The starting design is an 86-residue minibinder modelled against toxin ParE1/3/4 from Nitrosomonadales.

Target: MAKTAQLEFAEWARKDLLEIARYIARDNPQRARSFVNELRQQCTLLVEQPGLGVARPDLAEDLRQLPYERYLIFFSETDFGILVERVLHSARNLPQQFD

Starting design: MINERLLEIAKKYLPPDVVEYLIKHGYFSDNFKPPPPPPNGPDPSPEYRLYYAFSQVMVKLLQGDGNSEDYKKYLKILKEEVKKRQ

Predicted starting complex, target first:
Amino acid sequence: MAKTAQLEFAEWARKDLLEIARYIARDNPQRARSFVNELRQQCTLLVEQPGLGVARPDLAEDLRQLPYERYLIFFSETDFGILVERVLHSARNLPQQFD
Amino acid sequence: MINERLLEIAKKYLPPDVVEYLIKHGYFSDNFKPPPPPPNGPDPSPEYRLYYAFSQVMVKLLQGDGNSEDYKKYLKILKEEVKKRQ
Repeated sequence: MAKTAQLEFAEWARKDLLEIARYIARDNPQRARSFVNELRQQCTLLVEQPGLGVARPDLAEDLRQLPYERYLIFFSETDFGILVERVLHSARNLPQQFD
Repeated sequence: MINERLLEIAKKYLPPDVVEYLIKHGYFSDNFKPPPPPPNGPDPSPEYRLYYAFSQVMVKLLQGDGNSEDYKKYLKILKEEVKKRQ
């Protein structure tokens, strides 16, 4: 078992966060910044307790999700910690996003 | 498999009837199937409302925020949704 844990964001997850921030900033730039910070804070909890996320093997092997507001944080456990794979609006066609 | 850390915390801070419901319905298990998220627009389904409240309560307890307004809000929702199903 890995004893050291790190939080990493996949390329697509970083792009997802940017898109979320841009979407919110159209109406509320201050909220866009605070919301992205809130999402990142949720992700840091997963490093310590990945069990907070529920498994989604229907979408991908070893994939877990954690809900926050209208978004779902999708992540997997790695040998070195947590990889955040996507951050998607809950209304998206989720199976299509993981093919 | 059961997430014993989350279960231990839930038993310590949540009412026994809520904990019993959560155990019975697999909330601490790797087999838990989350309800589908709400579509754009209307309020979430009762099942998603319960799932989200559970998630937020556990997040807040792990953060040590067990006295925050958000914790109190989601704990109330969690209790209400479990009661409706008992």

The binder's third helix lies across the target, with Tyr51, Tyr52 and Ser55 against target Pro67, and Val59, Leu62 and Gln63 along a patch formed by target Leu45 and Leu52. From the first helix, Arg5 meets target Gln49 and Leu6 meets target Leu52. A proline-rich binder loop covers target Val54 and reaches toward Ser90.

All structures and binding effects described here are computed, not measured. Each round modifies the best design so far, called the template, and is compared with it.

## Round 1

P38A+N40W+Y48W+Y52F reduces predicted binding. In helix 3, Trp48 rests more fully on target Leu72 than the tyrosine did, but Phe52 lacks the hydroxyl of Tyr52 and loses both the hydrogen bond to the target's Glu69 backbone and the contact with its Tyr68. In the loop, Ala38 has no lasting contact and Trp40 only grazes target Ala91. No single replacement can be blamed.

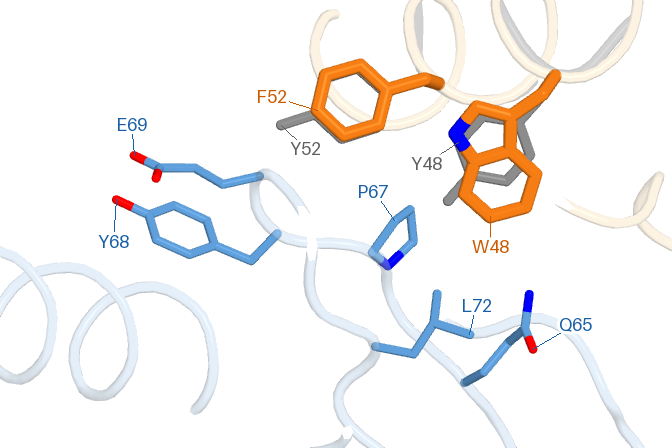
Y52F and Y48W near target Pro67, Tyr68, Glu69 and Leu72, with old side chains in gray, new ones in orange and target residues in blue. In every panel, a dashed line is a polar contact in that particular model; a bond that most other predictions lack is treated as absent in the text.

## Round 2

With P34Q, the modelled interface deteriorates sharply, and the binder has no reliable placement. Pro34 in the loop rests on target Val54 and Arg56. A flexible, polar glutamine probably sacrifices both this compact packing and the backbone restraint of the ring.

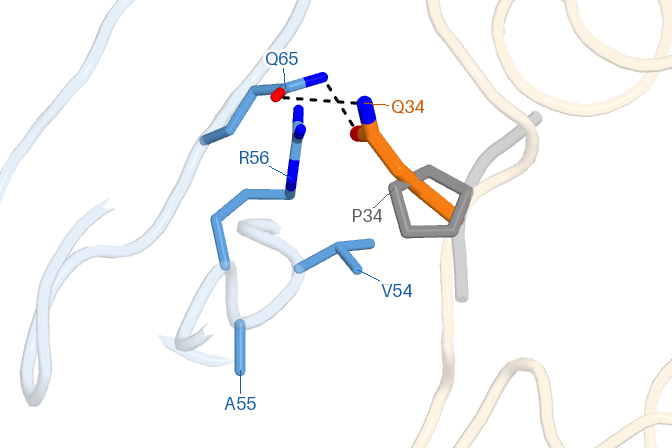
P34Q beside target Val54, Ala55, Arg56 and Gln65.

## Round 3

L6E+P39G+Y51I+L62F is strongly disfavored by the calculation, which finds no dependable pose. Leu6 and Leu62 both cover target Leu52, so this nonpolar patch is offered a charge and a bulkier ring. Ile51 cannot make the tyrosine's hydrogen bond to target Gln65, and Gly39 may loosen the loop. Any of these could contribute.

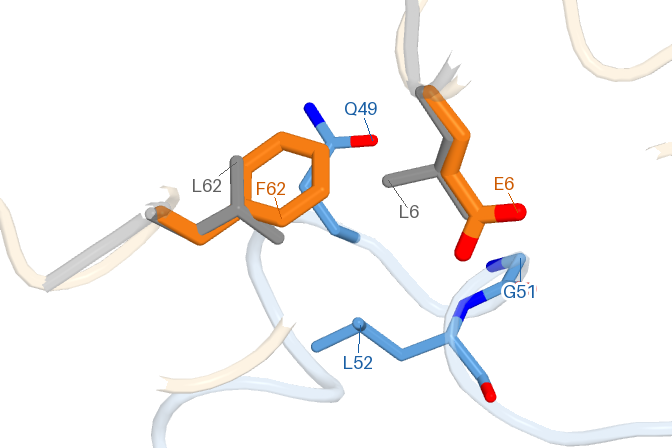
L62F and L6E near target Gln49, Gly51 and Leu52, with the variant superposed on the template's pose.

## Round 4

D30Q gives a poorer predicted binder. Asp30 in the loop forms a salt bridge with target Arg64, whereas neutral Gln30 merely brushes target Ala55. The lost charge pair is the likely cost.

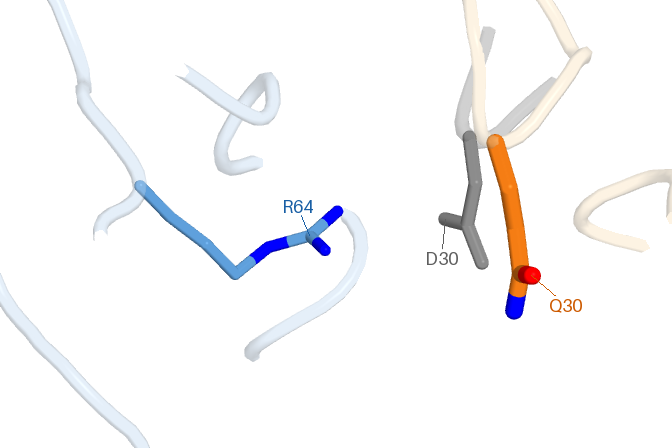
D30Q with target Arg64.

## Round 5

D30E leaves predicted binding essentially unchanged. Glutamate keeps the salt bridge to target Arg64, and the binder's Gly41 backbone gains a hydrogen bond to target Arg70. Taken with the glutamine result, this suggests that charge matters more than length here. The template retains Asp30.

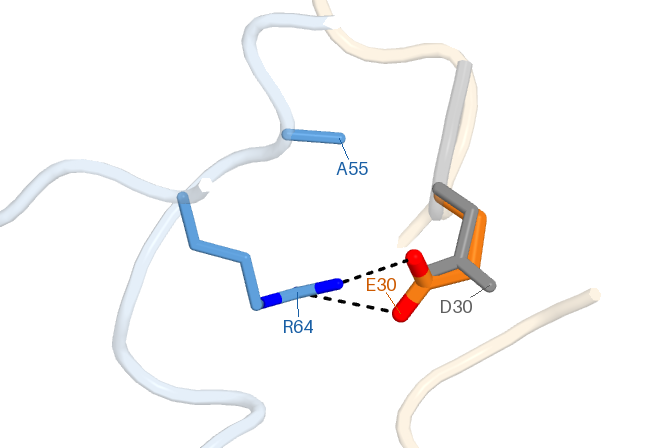
D30E with target Ala55 and Arg64.

## Round 6

Y48H greatly diminishes predicted binding. Tyr48 in helix 3 only skims target Pro67 and Leu72, and the smaller histidine makes no persistent contact. The binder's Tyr51 also loses its hydrogen bond to target Gln65, so Tyr48 may help position its neighbors.

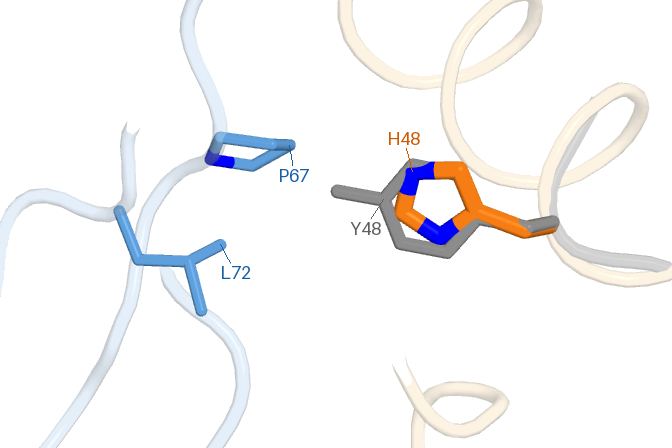
Y48H near target Pro67 and Leu72.

## Round 7

P34F+P38W+Q56V+V59W yields a much poorer predicted binder, whose position is uncertain. Large rings replace Pro34, on target Val54, and Val59, on target Leu45 and Leu52. Pro38 and Gln56 had only marginal contacts. Crowding is plausible, as is the loss of two loop prolines, but the effects cannot be separated.

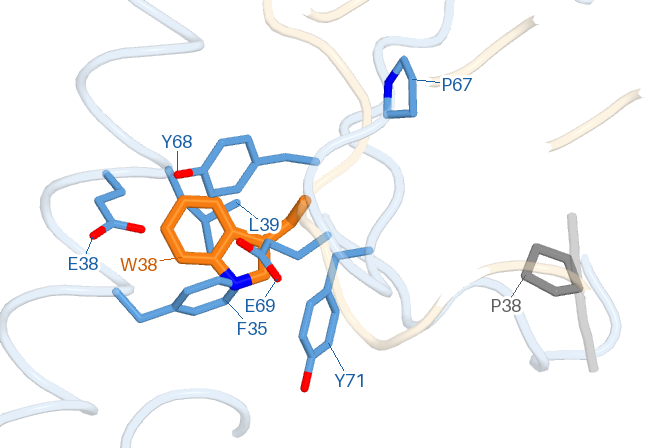
P38W near target Phe35, Glu38, Leu39, Pro67, Tyr68, Glu69 and Tyr71, with the variant superposed on the template's pose.

## Round 8

R5Y improves predicted binding and enters the template. Both side chains lie against target Gln49 from helix 1. A flat ring may cover the glutamine better than a flexible, charged arginine, although the contacts show no new partner to explain the gain.

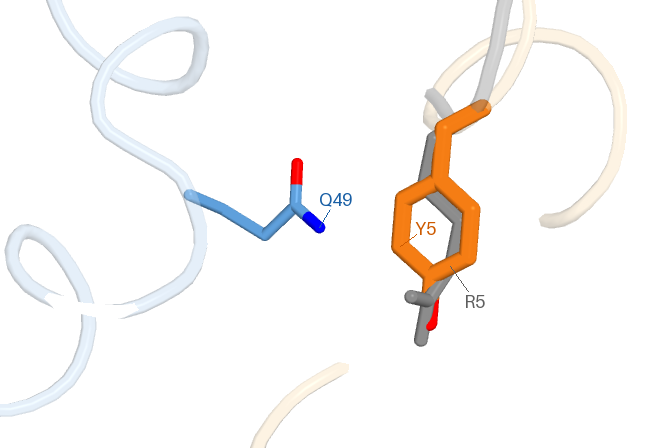
R5Y beside target Gln49.

## Round 9

Y51W is heavily disfavored by the calculation. Tryptophan still lies on target Val54 and Pro67, but it only presses against target Gln65, where tyrosine made a hydrogen bond. The site appears to need a correctly placed hydroxyl as well as a ring.

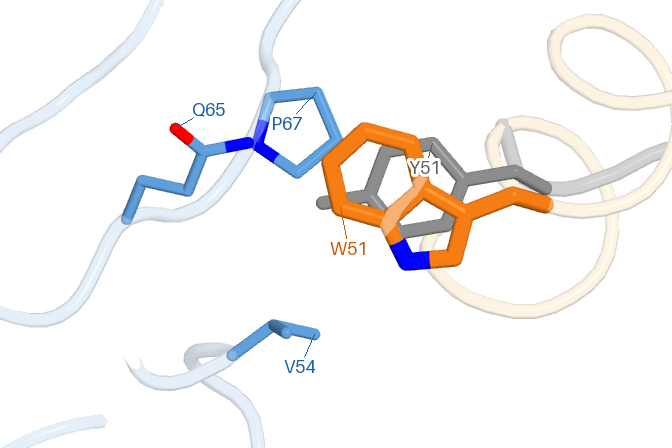
Y51W among target Val54, Gln65 and Pro67.

## Round 10

G41E+P42Q+S55M+V59K is predicted to diminish binding substantially. In helix 3, Met55 reaches beyond target Pro67 to Leu52 and Val54. Lys59 leaves target Leu52 and hydrogen-bonds to the target's Gln42 and Pro67 backbone, while both loop replacements only graze target Arg70. Despite the added contacts, the bond from Tyr51 to target Gln65 disappears, perhaps because longer side chains shift the helix.

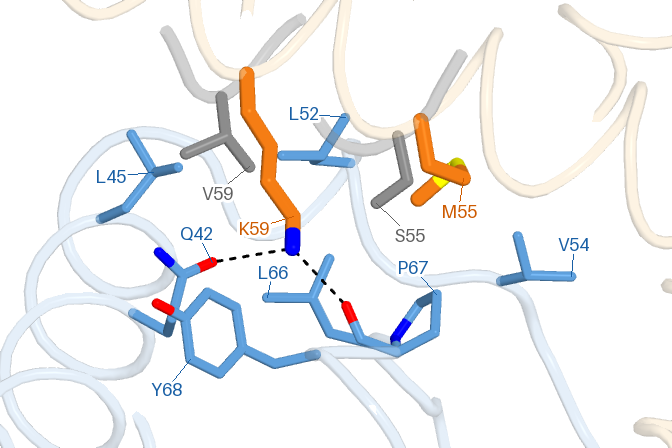
V59K and S55M near target Gln42, Leu45, Leu52, Val54, Leu66, Pro67 and Tyr68.

## Round 11

Predicted binding falls steeply with P34I. Isoleucine keeps the contact with target Val54 but exchanges target Arg56 for Gln65, whose hydrogen bond with the binder's Tyr51 is lost. Since polar and nonpolar replacements both fare badly, proline's shape seems to be what counts.

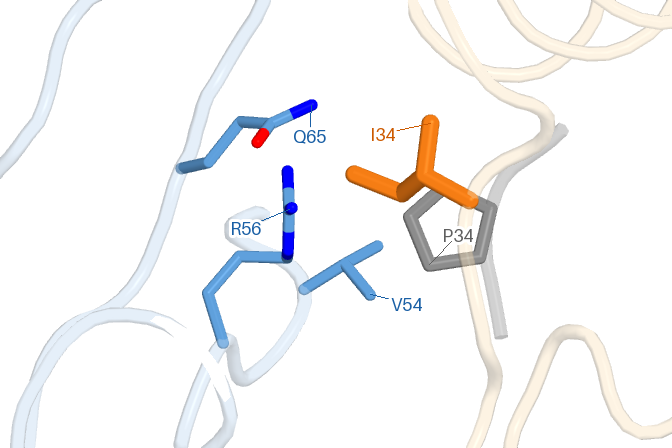
P34I beside target Val54, Arg56 and Gln65.

## Round 12

N40Q makes no appreciable difference to predicted binding and is not retained. Both amides sit in the loop with only a light touch on target Ala91, so the extra methylene adds no partner.

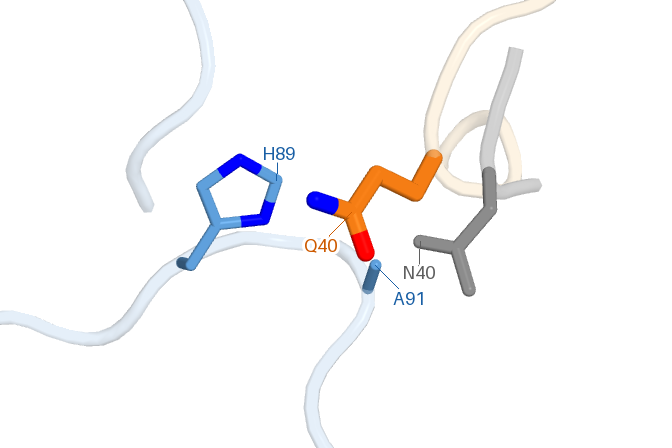
N40Q near target His89 and Ala91.

## Round 13

The modelled interface deteriorates with L62P. Proline retains the contact with target Gln49 but no longer reaches target Leu52, and it may distort helix 3. New hydrogen bonds from the binder's Asn3 and Gln56 do not compensate.

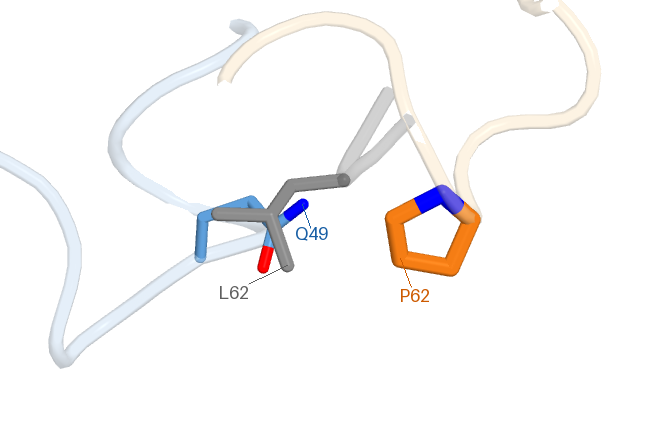
L62P near target Gln49, with the template superposed on the new pose.

## Round 14

V59L reduces predicted binding severely, leaving no well-defined pose. Val59 sits against target Leu45 and Leu52. Leucine is also nonpolar but longer and differently branched, so the problem may be one of shape.

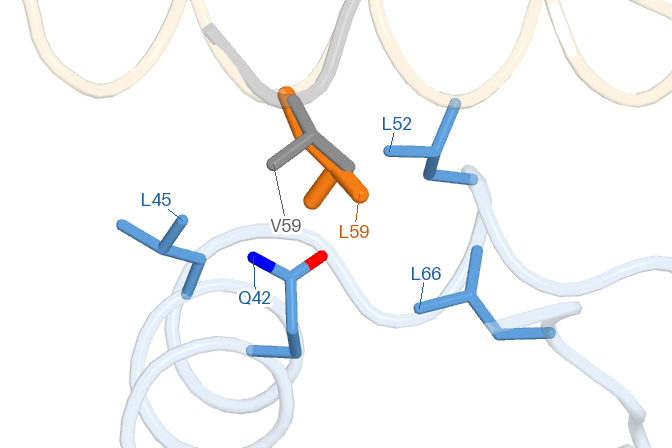
V59L among target Gln42, Leu45, Leu52 and Leu66.

## Round 15

Predicted binding is about the same after Y5F+G41A+Q56R+V59Y, and the template stands. Phe5 stays on target Gln49, and Ala41 still skims target Arg70. The binder's Arg56 hydrogen-bonds to target Gln42 and rests on target Tyr68. Tyr59 covers both target leucines and bonds to the target's Gln41 backbone, but binder Leu6 and Gln63 lose their contacts. Gains and losses may cancel, and position 59 evidently can hold a large residue in this combination.

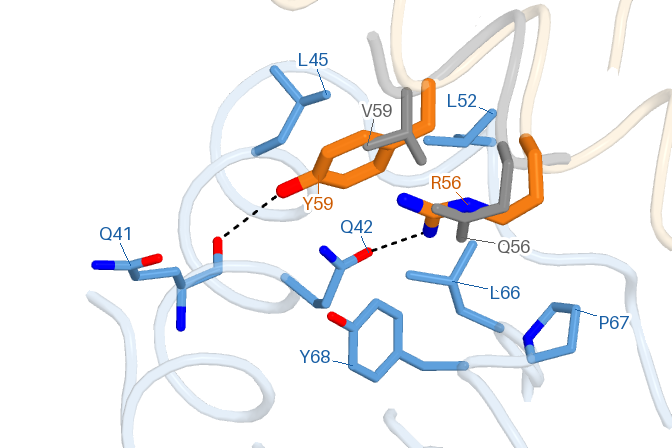
V59Y and Q56R near target Gln41, Gln42, Leu45, Leu52, Leu66, Pro67 and Tyr68.

## Round 16

Q63E is disfavored by the calculation. This helix 3 position contacts target Leu45 before and after. The side chains are nearly the same shape, so the likely penalty is a negative charge beside a nonpolar surface.

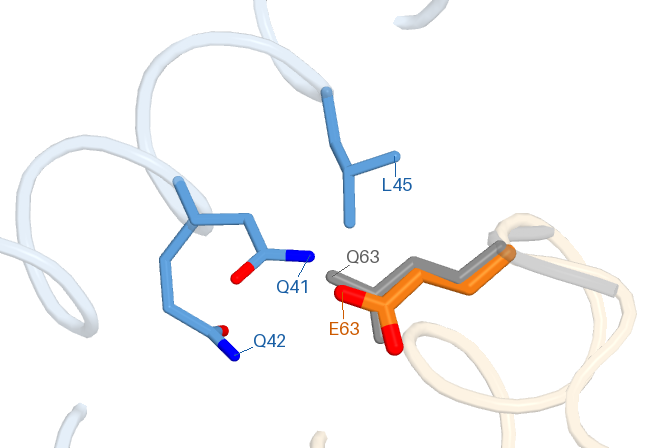
Q63E near target Gln41, Gln42 and Leu45.

## Round 17

P42M is predicted to boost binding and is carried forward. Pro42 in the loop has no regular partner, and methionine only brushes target Arg70. So little contact does not explain the gain, which may instead reflect a freer loop backbone.

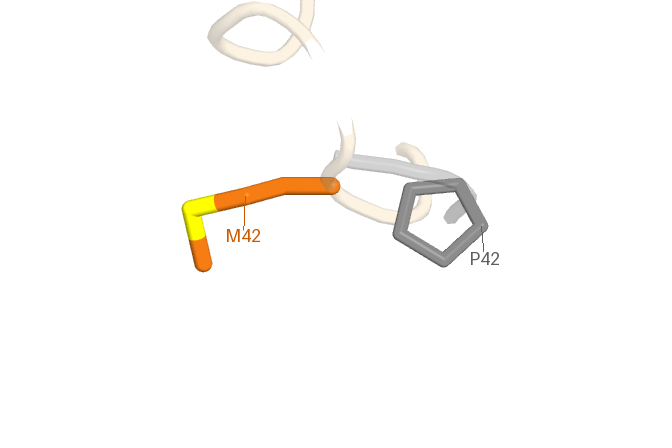
P42M, with the template superposed on the new pose and no target residue close enough to draw.

## Round 18

N40M+Y52L+S55T+L62V is a better predicted binder and becomes the template. Met40 extends the loop's contact from target Ala91 to His89. Threonine's extra methyl group accompanies a new contact with target Leu66, alongside Pro67. The binder's Leu52 keeps only target Pro67, giving up Tyr68 and Glu69, and Val62 moves from the target's Gln49 and Leu52 to its Leu45.

The unchanged Gln56 now hydrogen-bonds to target Gln42 and the Pro67 backbone, and lies against target Tyr68. Smaller side chains at 52 and 62 may let the helix settle differently, but the credit belongs to the whole set.

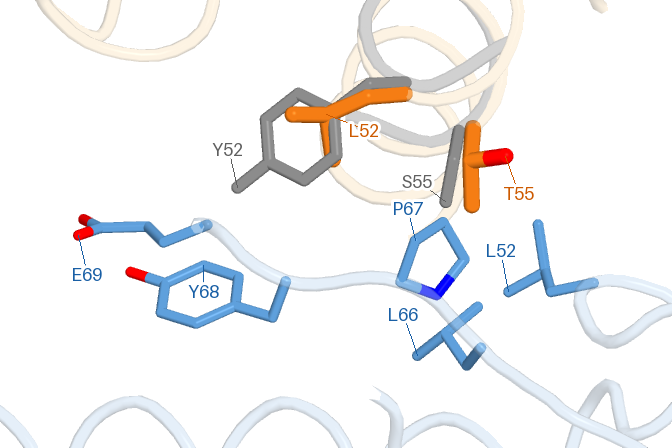
Y52L and S55T near target Leu52, Leu66, Pro67, Tyr68 and Glu69.

## Round 19

L6E+D30G+P37D+Y51F sharply reduces predicted binding, and no trustworthy pose emerges. Charges replace Leu6, on target Leu52, and Pro37, on target Ser90, while Phe51 lacks the hydroxyl for target Gln65. Asp30 only grazes target Ala55 in this template, so glycine removes little direct contact. The individual costs are unresolved.

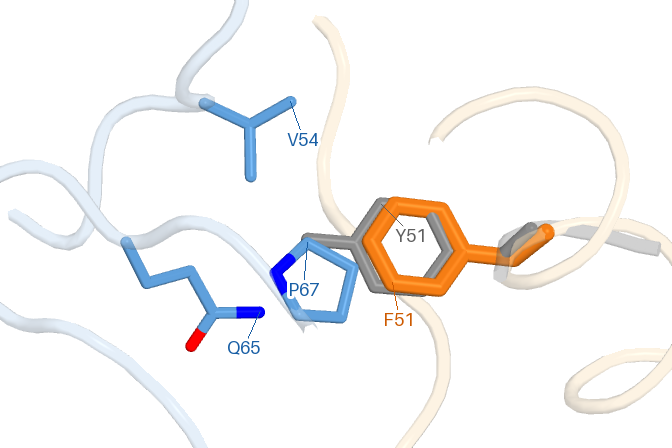
Y51F near target Val54, Gln65 and Pro67, with the variant superposed on the template's pose.

## The final design

The best design comes from round 18 and carries R5Y+N40M+P42M+Y52L+S55T+L62V. It is a far better predicted binder than the start, with a confidently modelled interface.

Final design: MINEYLLEIAKKYLPPDVVEYLIKHGYFSDNFKPPPPPPMGMDPSPEYRLYLAFTQVMVKLVQGDGNSEDYKKYLKILKEEVKKRQ

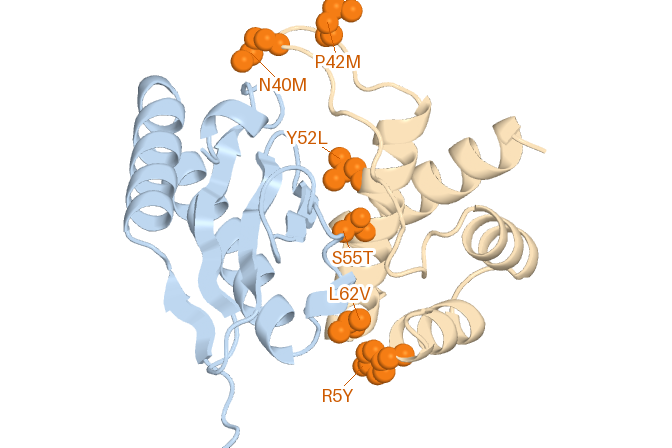
The final complex, with the target in pale blue, the binder in pale orange and side chains that differ from the start as orange spheres.

## What the target wants

The predictions favor Tyr51 lying across target Val54 and Pro67 and hydrogen-bonding to target Gln65, with Pro34 and Tyr48 preserved nearby. Every modelled loss of that bond accompanies a large drop in predicted binding.

Along helix 3, they favor compact side chains: binder Leu52 and Thr55 on target Pro67, Val59 on the two target leucines, and Val62 and neutral Gln63 on target Leu45. Gln56 supplies hydrogen bonds to target Gln42 and the Pro67 backbone. Helix 1 contributes an aromatic residue at 5 and Leu6, while the loop offers Phe32, Pro37 and Met40 for packing, with methionine also favored at 42. The support for the replacements at 40, 52, 55 and 62 applies only to their combination.

The calculation argues against leucine at 59, proline at 62, glutamate at 63 and tryptophan at 51. It prefers an acid at 30 in the starting design, although that salt bridge is absent from the final model. Extra contacts alone do not ensure better predicted binding, particularly when they come at the expense of the Tyr51 hydrogen bond.